Designing a minibinder against a Lottia gigantea F5/8 type C domain

The target was an F5/8 type C domain-containing protein from Lottia gigantea, possibly just one domain of it. Every structure and outcome here was computed, and none was measured.

Target sequence: MWLRPSCQESHDHMKGREDISTNIAFHKPTEMSSLLEAPYFSCRGVDGIFTNDSIMHTVDATTEWWCVDLEKTCNFREIILYNRNGSQDISNRMIGFELRISTSGKCDETTFNSTSLCYKDQQLTGQLVYNITDCNQVPSIQFLSRLIFISPKQNEFINFRELVVRI

Starting design: SLFIDYLLSSGDEELREAAAAFAERLARVSEEAQDLFAAYFNLTRSGRMTRADFDARMGGRLARLVGDDMVDQFREVLDIVDRVEQ

Co-folded model of the target and the binder:
């Protein structure tokens, strides 16, 4: 039985979640720039559990990022980010977040620094759910990638329940 | 919070007592403040940031949430950690 050191795949964790056949990020490899503390590991962002019990969480250093590797270049129809469900102050951590993409490299800081900006949040308040259907920064950029990075504004935590990728 | 559980399990009595007193207060503050204390502990213990840098960047944010007294109490806990772990 293969297990990630900080996350487990189990039959019980699949109850009540969306049809996993439509989410290509499900249990894909992840990394993040830092860890606030156990058990908020990077793989919590793709474990198929949409409750607040399963969030990923970084610290709030100058520049944080979270990354999933889809293991192949994919054309997306939609990316859905389920934010942490807490107070408005908690939700507001995602104000101005960026979604960055790369078809090469790996989930590490070197690749993060060479990514393409696809989506930048322009809303004035934090949302519980974000639906992203194109690269809002450059409409002609194809909505496809192998690597997806999420980064907050400077000096802010990244914490969210789940990122779902539909094709 | 996992960092407080780590401190509470220390073999050092002074650290356990200081951690216990702090833990009682930590349980009553907002999620925002709890996350900031966890960041303070983990950034400074991992060497990613000095205490001075954290204080300059986030100290005001934390102090507005919990008051200077509680931040000072936390720094005293960290001073004990430094002595125990050297």
């Amino acid at each position: 039985m293969w297990l990630r050191p900080s996350c487990q795949e189990s039959h019980d964790h699949m109850k009540g979640r969306e049809d996993i056949s439509t989410n290509i990020a499900f249990h894909k490899p992840t990394e993040m720039s830092s860890l606030l503390e156990a058990p908020y590991f990077s793989c919590r962002g793709v474990d198929g559990i949409f409750t607040n019990d399963s969030i990923m969480h970084t610290v709030d250093a100058t520049t944080e990022w979270w990354c999933v590797d889809l293991e192949k270049t994919c054309n997306f129809r939609e990316i859905i980010l389920y934010n942490r469900n807490g107070s408005q102050d908690i939700s507001n951590r995602m104000i101005g977040f960026e979604l960055r993409i790369s078809t090469s490299g790996k989930c590490d800081e070197t690749t993060f620094n060479s990514t393409s900006l696809c989506y930048k949040d322009q809303q004035l308040t934090g949302q519980l759910v974000y639906n992203i259907t194109d690269c809002n920064q450059v409409p002609s950029i194809q909505f496809l990638s192998r690597l997806i990075f999420i980064s907050p504004k400077q000096n802010e935590f990244i914490n969210f329940r789940e990122l779902v990728v539909r094709i | 919070s996992l960092f407080i559980d780590y401190l509470l399990s220390s073999g050092d009595e002074e650290l356990r007592e200081a951690a216990a007193a702090f833990a009682e207060r930590l349980a009553r503050v907002s999620e925002e403040a709890q996350d900031l204390f966890a960041a303070y502990f983990n950034l400074t213990r991992s060497g990613r940031m000095t205490r001075a840098d954290f204080d300059a960047r986030m100290g005001g944010r934390l102090a507005r949430l919990v008051g200077d007294d509680m931040v000072d109490q936390f720094r005293e806990v960290l001073d004990i950690v430094d002595r125990v772990e050297q």

The 86-residue binder met a target surface made mostly of loops. On its third helix, Glu31, Glu32 and Asp35 formed salt bridges with target Arg84 or Arg93, while binder Leu36, Ala38, Ala39 and Leu43 lay against a nonpolar patch of target Leu36, Val59 and Phe157. The fourth helix reached target Asp60, Ala61, Asn155 and Glu156, and the binder's N-terminus hydrogen-bonded to target Glu37. Each variant was compared with the working design, the best one up to that point.

1. Binder Met58, which rested against target Asp60, was swapped to Leu. The change was predicted to be neutral, and the working design stayed. The shorter leucine only grazed Asp60, suggesting that this contact contributed little.

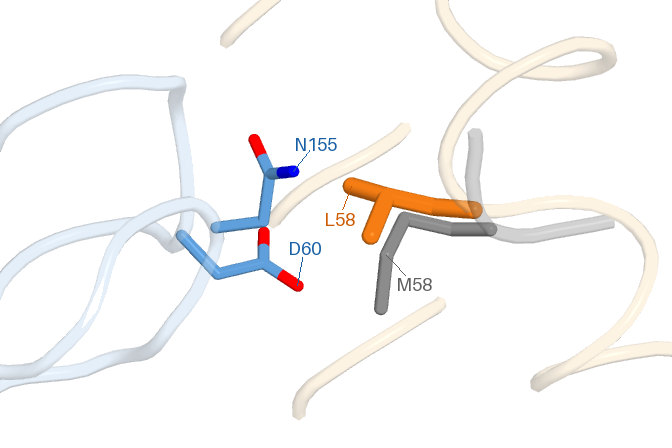
Met58 to Leu near target Asp60 and Asn155, with the old side chain gray, the new one orange and target residues blue. Each close-up shows one of several predicted models, with close polar atoms joined by dashes; the discussion ignores those that don't recur across predictions.

2. Binder Phe3 went to Lys and Asn42 to Val. Phe3 had hydrogen-bonded through its backbone to target Glu37, and Asn42 to the backbone of target Leu36. The pair was expected to hurt badly and was dropped. No reliable pose emerged. Valine cannot make asparagine's side-chain hydrogen bond, and lysine lacks the aromatic ring, so either could have been responsible.

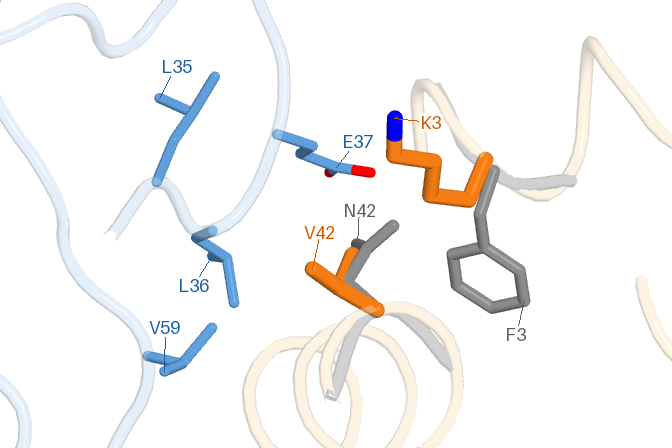
Phe3 to Lys and Asn42 to Val, laid onto the earlier pose, with target Leu35, Leu36, Glu37 and Val59.

3. This variant combined binder Phe3 to Trp, at the backbone link to target Glu37, with Glu13 to Pro, which lay away from the interface in the second helix. It was predicted to be beneficial and became the working design. Trp3 kept the link, and Pro13 stayed clear of the target. Binder Met49 now met target Ala61 and Met58 met target Asn155, while binder Leu2 lost its side-chain contact with Glu37. The binder may have settled differently, but neither swap could be credited alone.

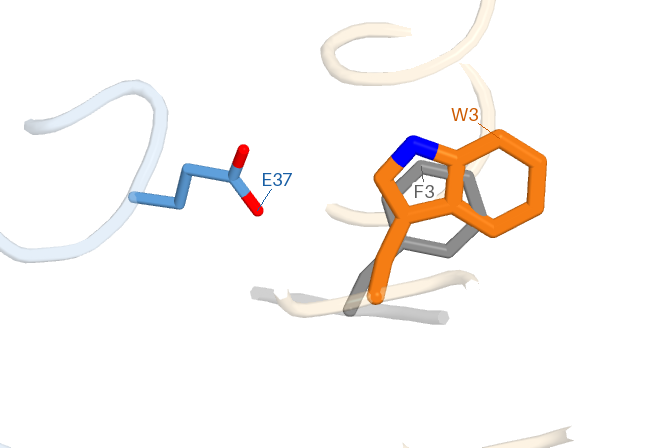
Phe3 to Trp beside target Glu37.

4. Binder Glu32, salt-bridged to target Arg93, was shortened to Asp. The swap was predicted to strengthen binding and was carried forward. Asp32 kept the bridge, despite sitting near the like charge of target Asp89. A shorter, less flexible acid may hold the arginine at a lower cost in mobility.

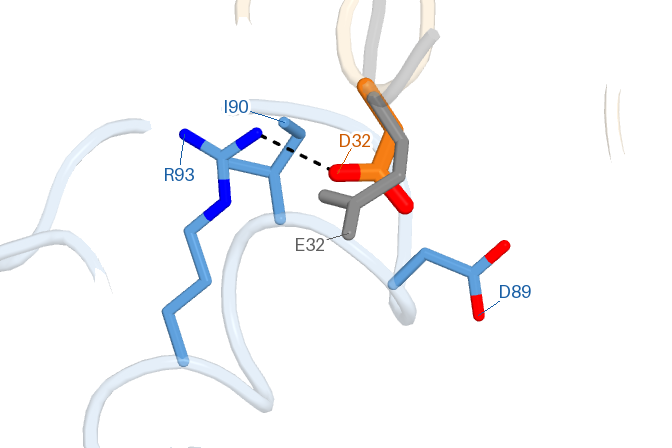
Glu32 to Asp with target Asp89, Ile90 and Arg93.

5. Binder Ala39, nestled against target Val59 and Phe157, went to Ile. Alongside it came Arg61 to Met, replacing a residue that formed a salt bridge with target Glu156 close to the positive target Arg93. The prediction was strongly deleterious, and both swaps were discarded. The complex could not be modelled with confidence. Crowding at position 39 and loss of the bridge were both plausible causes.

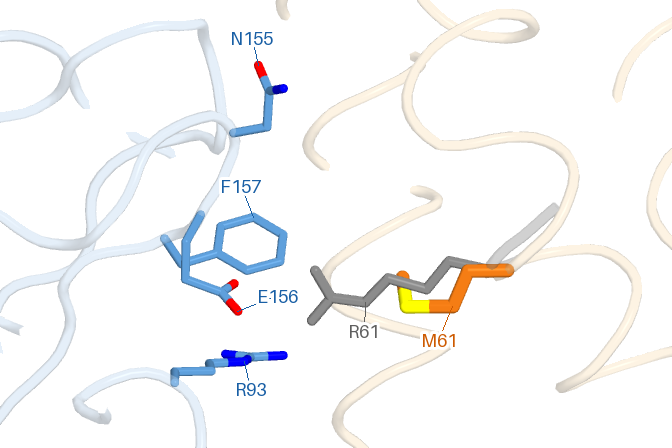
Arg61 to Met, laid onto the earlier pose, with target Arg93, Asn155, Glu156 and Phe157.

6. Two binder loop residues changed: Ser1 to Phe and Met49 to Ile. Ser1 had hydrogen-bonded to target Glu37, and Met49 had leaned on target Ala61. This variant was expected to hurt and was set aside. Phe1, lacking a hydroxyl, merely brushed Glu37, and Ile49 made no lasting contact. Binder Arg57 also lost its hydrogen bonds to target Thr62 and Asn155, so the cost may have been spread across the interface.

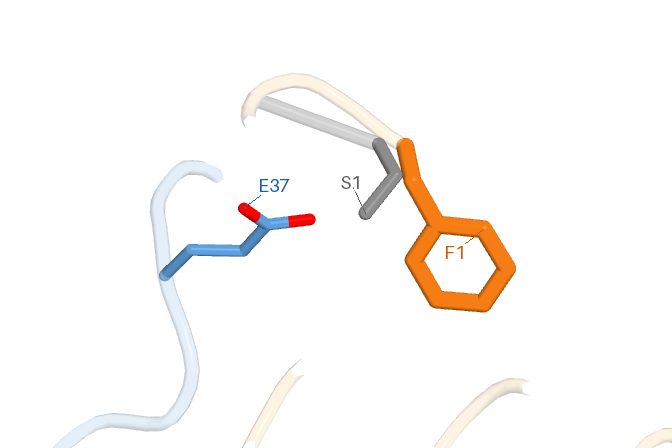
Ser1 to Phe beside target Glu37.

7. Binder Arg61, the partner of target Glu156, was swapped to Gln on its own. Binding was predicted to weaken sharply, so Arg61 stayed. Gln61 did not engage the target, and contacts from binder Glu31 to target Ile90, binder Met49 to target Ala61 and binder Arg57 to target Thr62 vanished too. The salt bridge apparently outweighed any repulsion from Arg93 and may have steadied the wider interface.

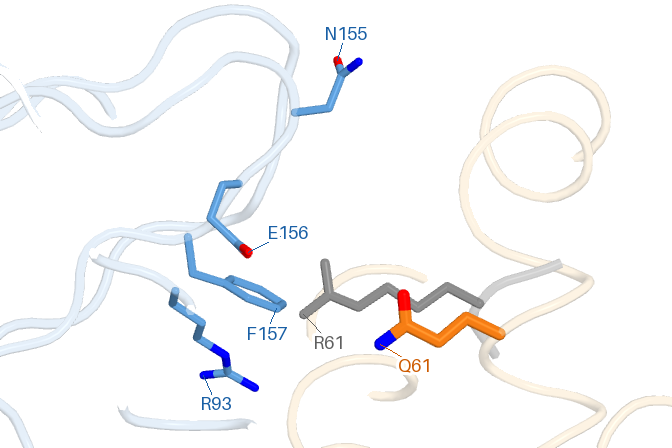
Arg61 to Gln with target Arg93, Asn155, Glu156 and Phe157.

8. Binder Glu31 to Lys was paired with Arg61 to Met. Glu31 had bridged to target Arg84 and touched target Ile90, while Arg61 had bridged to target Glu156. The pair was predicted to be highly deleterious and was not kept. No dependable pose was found. Lysine would face Arg84 with a like charge, though losing Arg61 might have been enough by itself.

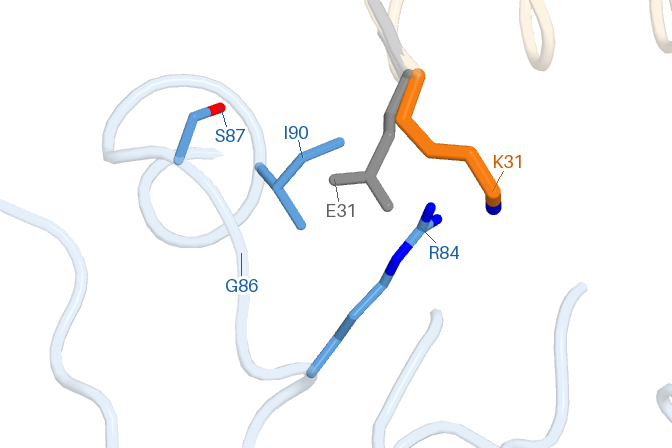
Glu31 to Lys, laid onto the earlier pose, with target Arg84, Gly86, Ser87 and Ile90.

9. Binder Ser46, lying against target Trp2, went to Met, and Arg61, paired with target Glu156, went to Ile. Together they were expected to hurt greatly, leaving the working design unchanged. The binder's placement became uncertain. Isoleucine cannot form the salt bridge, and that likely cost obscured any effect of Met46.

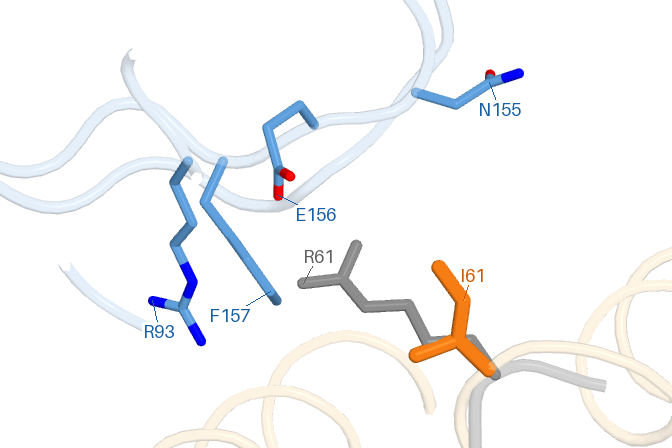
Arg61 to Ile, laid onto the earlier pose, with target Arg93, Asn155, Glu156 and Phe157.

10. The swaps were binder Arg48 to Gln and Arg57 to Gln. Arg48 had skimmed target Ser33, Ser34, Val59, Ala61 and Glu64, whereas Arg57 had hydrogen-bonded to target Thr62 and Asn155. Weaker binding was predicted, and both arginines were retained. Gln48 lost touch with the target, Gln57 only grazed its former partners, and binder Met49 left target Ala61. Glutamine was probably too short for the bonds at 57, although that swap was not tested alone.

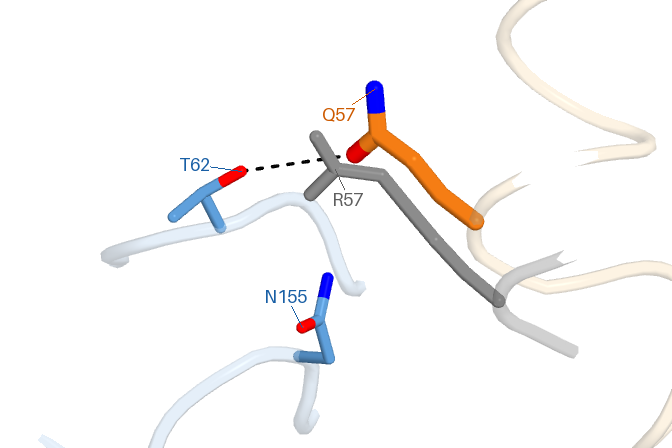
Arg57 to Gln with target Thr62 and Asn155.

11. Binder Leu2 went to Ala and Ser9 to Arg. Leu2 had touched target Ala38 and bonded through its backbone to target Glu37, while Ser9 was off the interface. The predicted effect was neutral, and neither swap was adopted. Ala2 gave up the Ala38 contact but kept the hydrogen bond, and Arg9 found no partner. The backbone seemed to matter more than the side chain at position 2.

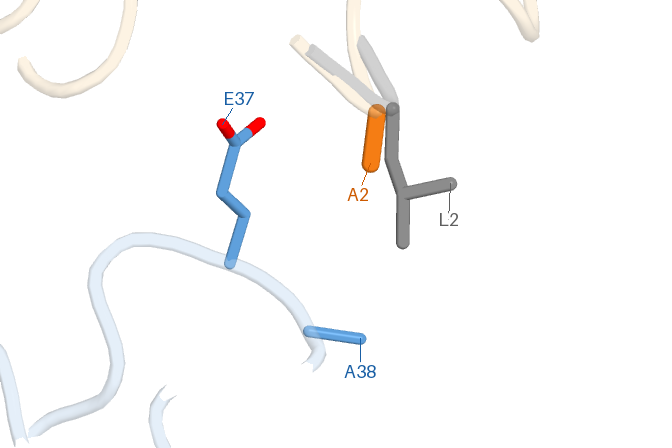
Leu2 to Ala with target Glu37 and Ala38.

12. Binder Asp55 to Glu in the fourth helix came with Val81 to Ala in the fifth. Neither old residue had a regular contact with the target. The variant was expected to help, and it became the working design. The new residues also stayed off the target, but binder Arg57 traded its bond to target Thr62 for one to the backbone of target Asp60 and settled against target Ala61, which binder Met49 left. Both new residues favor helices more than the old ones, which may have steadied the fold, but the contacts gave no clear explanation.

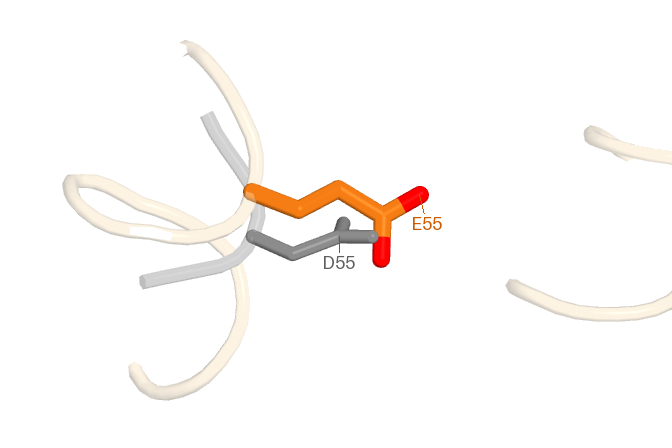
Asp55 to Glu, with no target residue close enough to be drawn.

13. Binder Arg48, now brushing target Ser33 and Ser34, went to Tyr, and Arg61, bridged to target Glu156, went to Lys. These swaps were predicted to weaken binding severely and were rejected. Tyr48 just reached target Ala61, and binder Ser1 gained a hydrogen bond to target Glu37, but Lys61 made no persistent contact. Positive charge alone seemed insufficient at 61, perhaps because the bridge needed arginine's reach and broad guanidinium group. Tyr48 may have shared the blame.

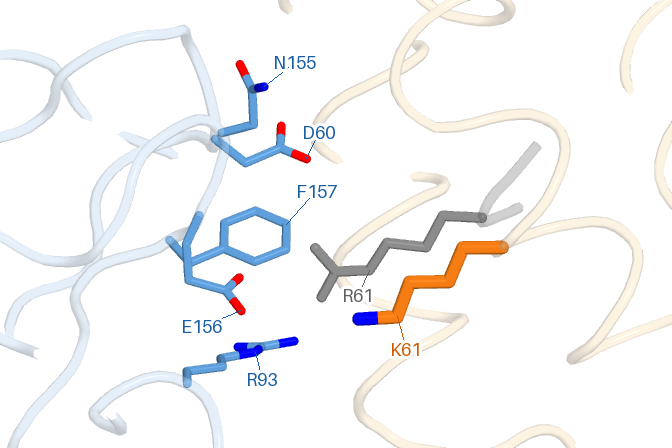
Arg61 to Lys with target Asp60, Arg93, Asn155, Glu156 and Phe157.

14. Binder Asp32, bridged to target Arg93, returned to Glu, while Met58, resting against target Asp60 and Asn155, went to His. The combination was predicted to be deleterious and was not carried forward. Glu32 kept the bridge, and His58 added hydrogen bonds to Asp60. Binder Arg57 moved from target Asp60 and Ala61 back to target Thr62, and binder Met49 regained Ala61. Undoing the gain of variant 4 could explain the result, leaving the value of His58 unknown.

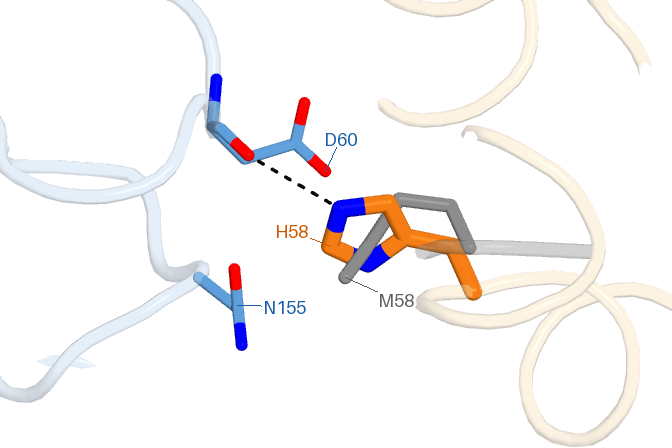
Met58 to His with target Asp60 and Asn155.

15. Binder Glu31, which paired with target Arg84 and lay against target Ile90, was swapped to Leu. This was expected to hurt, so the glutamate remained. Leu31 made only glancing contact with target Arg84, Ile90 and Arg93. It apparently forfeited the salt bridge without gaining useful nonpolar packing.

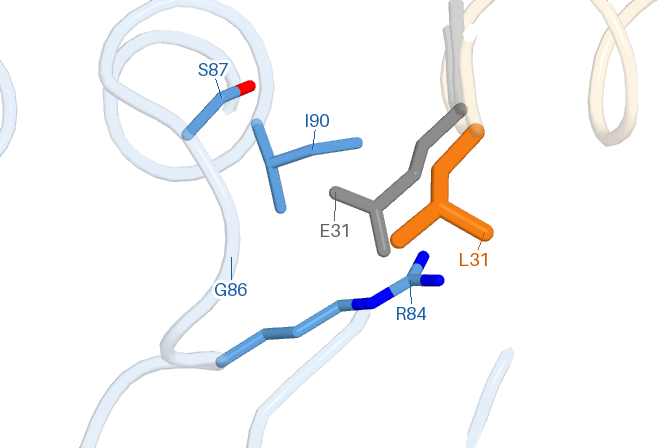
Glu31 to Leu with target Arg84, Gly86, Ser87 and Ile90.

16. Binder Ala39 went to Leu and Leu43 to Trp. Both had touched target Val59, and Ala39 had also touched target Phe157. A large loss of binding was predicted, and the variant was dropped. It yielded no trustworthy pose. The patch probably lacked room for the added bulk, though the two swaps could not be separated.

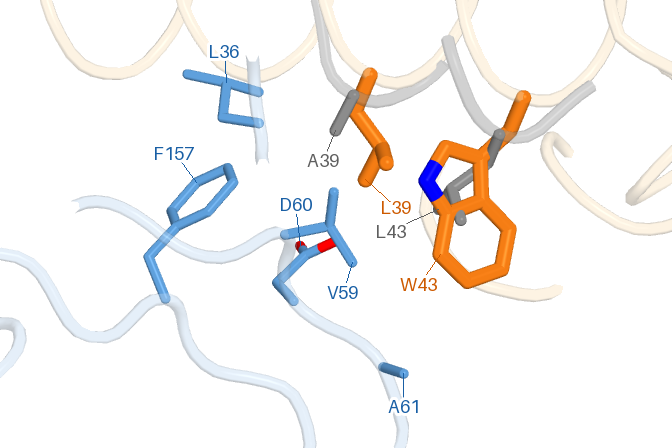
Ala39 to Leu and Leu43 to Trp, laid onto the earlier pose, with target Leu36, Val59, Asp60, Ala61 and Phe157.

The best design overall was variant 12, which carried Phe3 to Trp, Glu13 to Pro, Glu32 to Asp, Asp55 to Glu and Val81 to Ala. It was predicted to bind far better than the start, with a confidently modelled interface.

Final design: SLWIDYLLSSGDPELREAAAAFAERLARVSEDAQDLFAAYFNLTRSGRMTRADFEARMGGRLARLVGDDMVDQFREVLDIADRVEQ

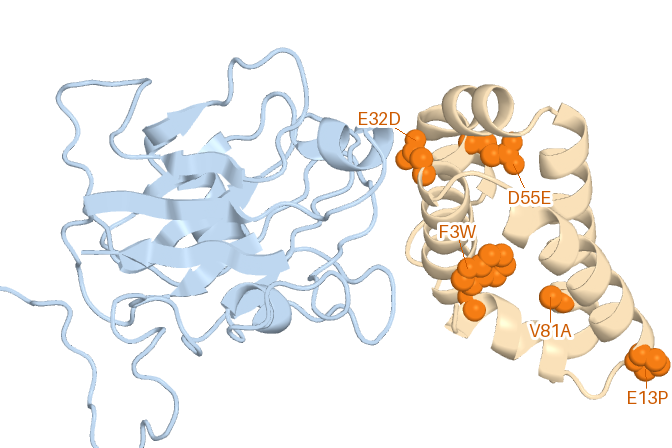
The whole final complex, with the target pale blue, the binder pale orange and side chains that differ from the start as orange spheres.

Against this target, the predictions favored acids facing the target's Arg84 and Arg93, with Glu at binder position 31 and Asp rather than Glu at 32. Binder Asp35 bridged both arginines and hydrogen-bonded to target His57, but was never varied. Opposite target Glu156, the predictions strongly favored binder Arg61, since every variant replacing it fared far worse, even one with lysine.

Evidence from paired swaps was less certain. It favored small Ala39 and moderate Leu43 against the target's Val59 and Phe157 patch, along with hydrogen bonds from binder Asn42 and Arg57 to the target's loops. At target Glu37, the binder's backbone made the lasting contacts, and position 2 appeared tolerant. The changes to avoid were removing the charges at binder positions 31 and 61 and, more tentatively, adding bulk to the nonpolar patch.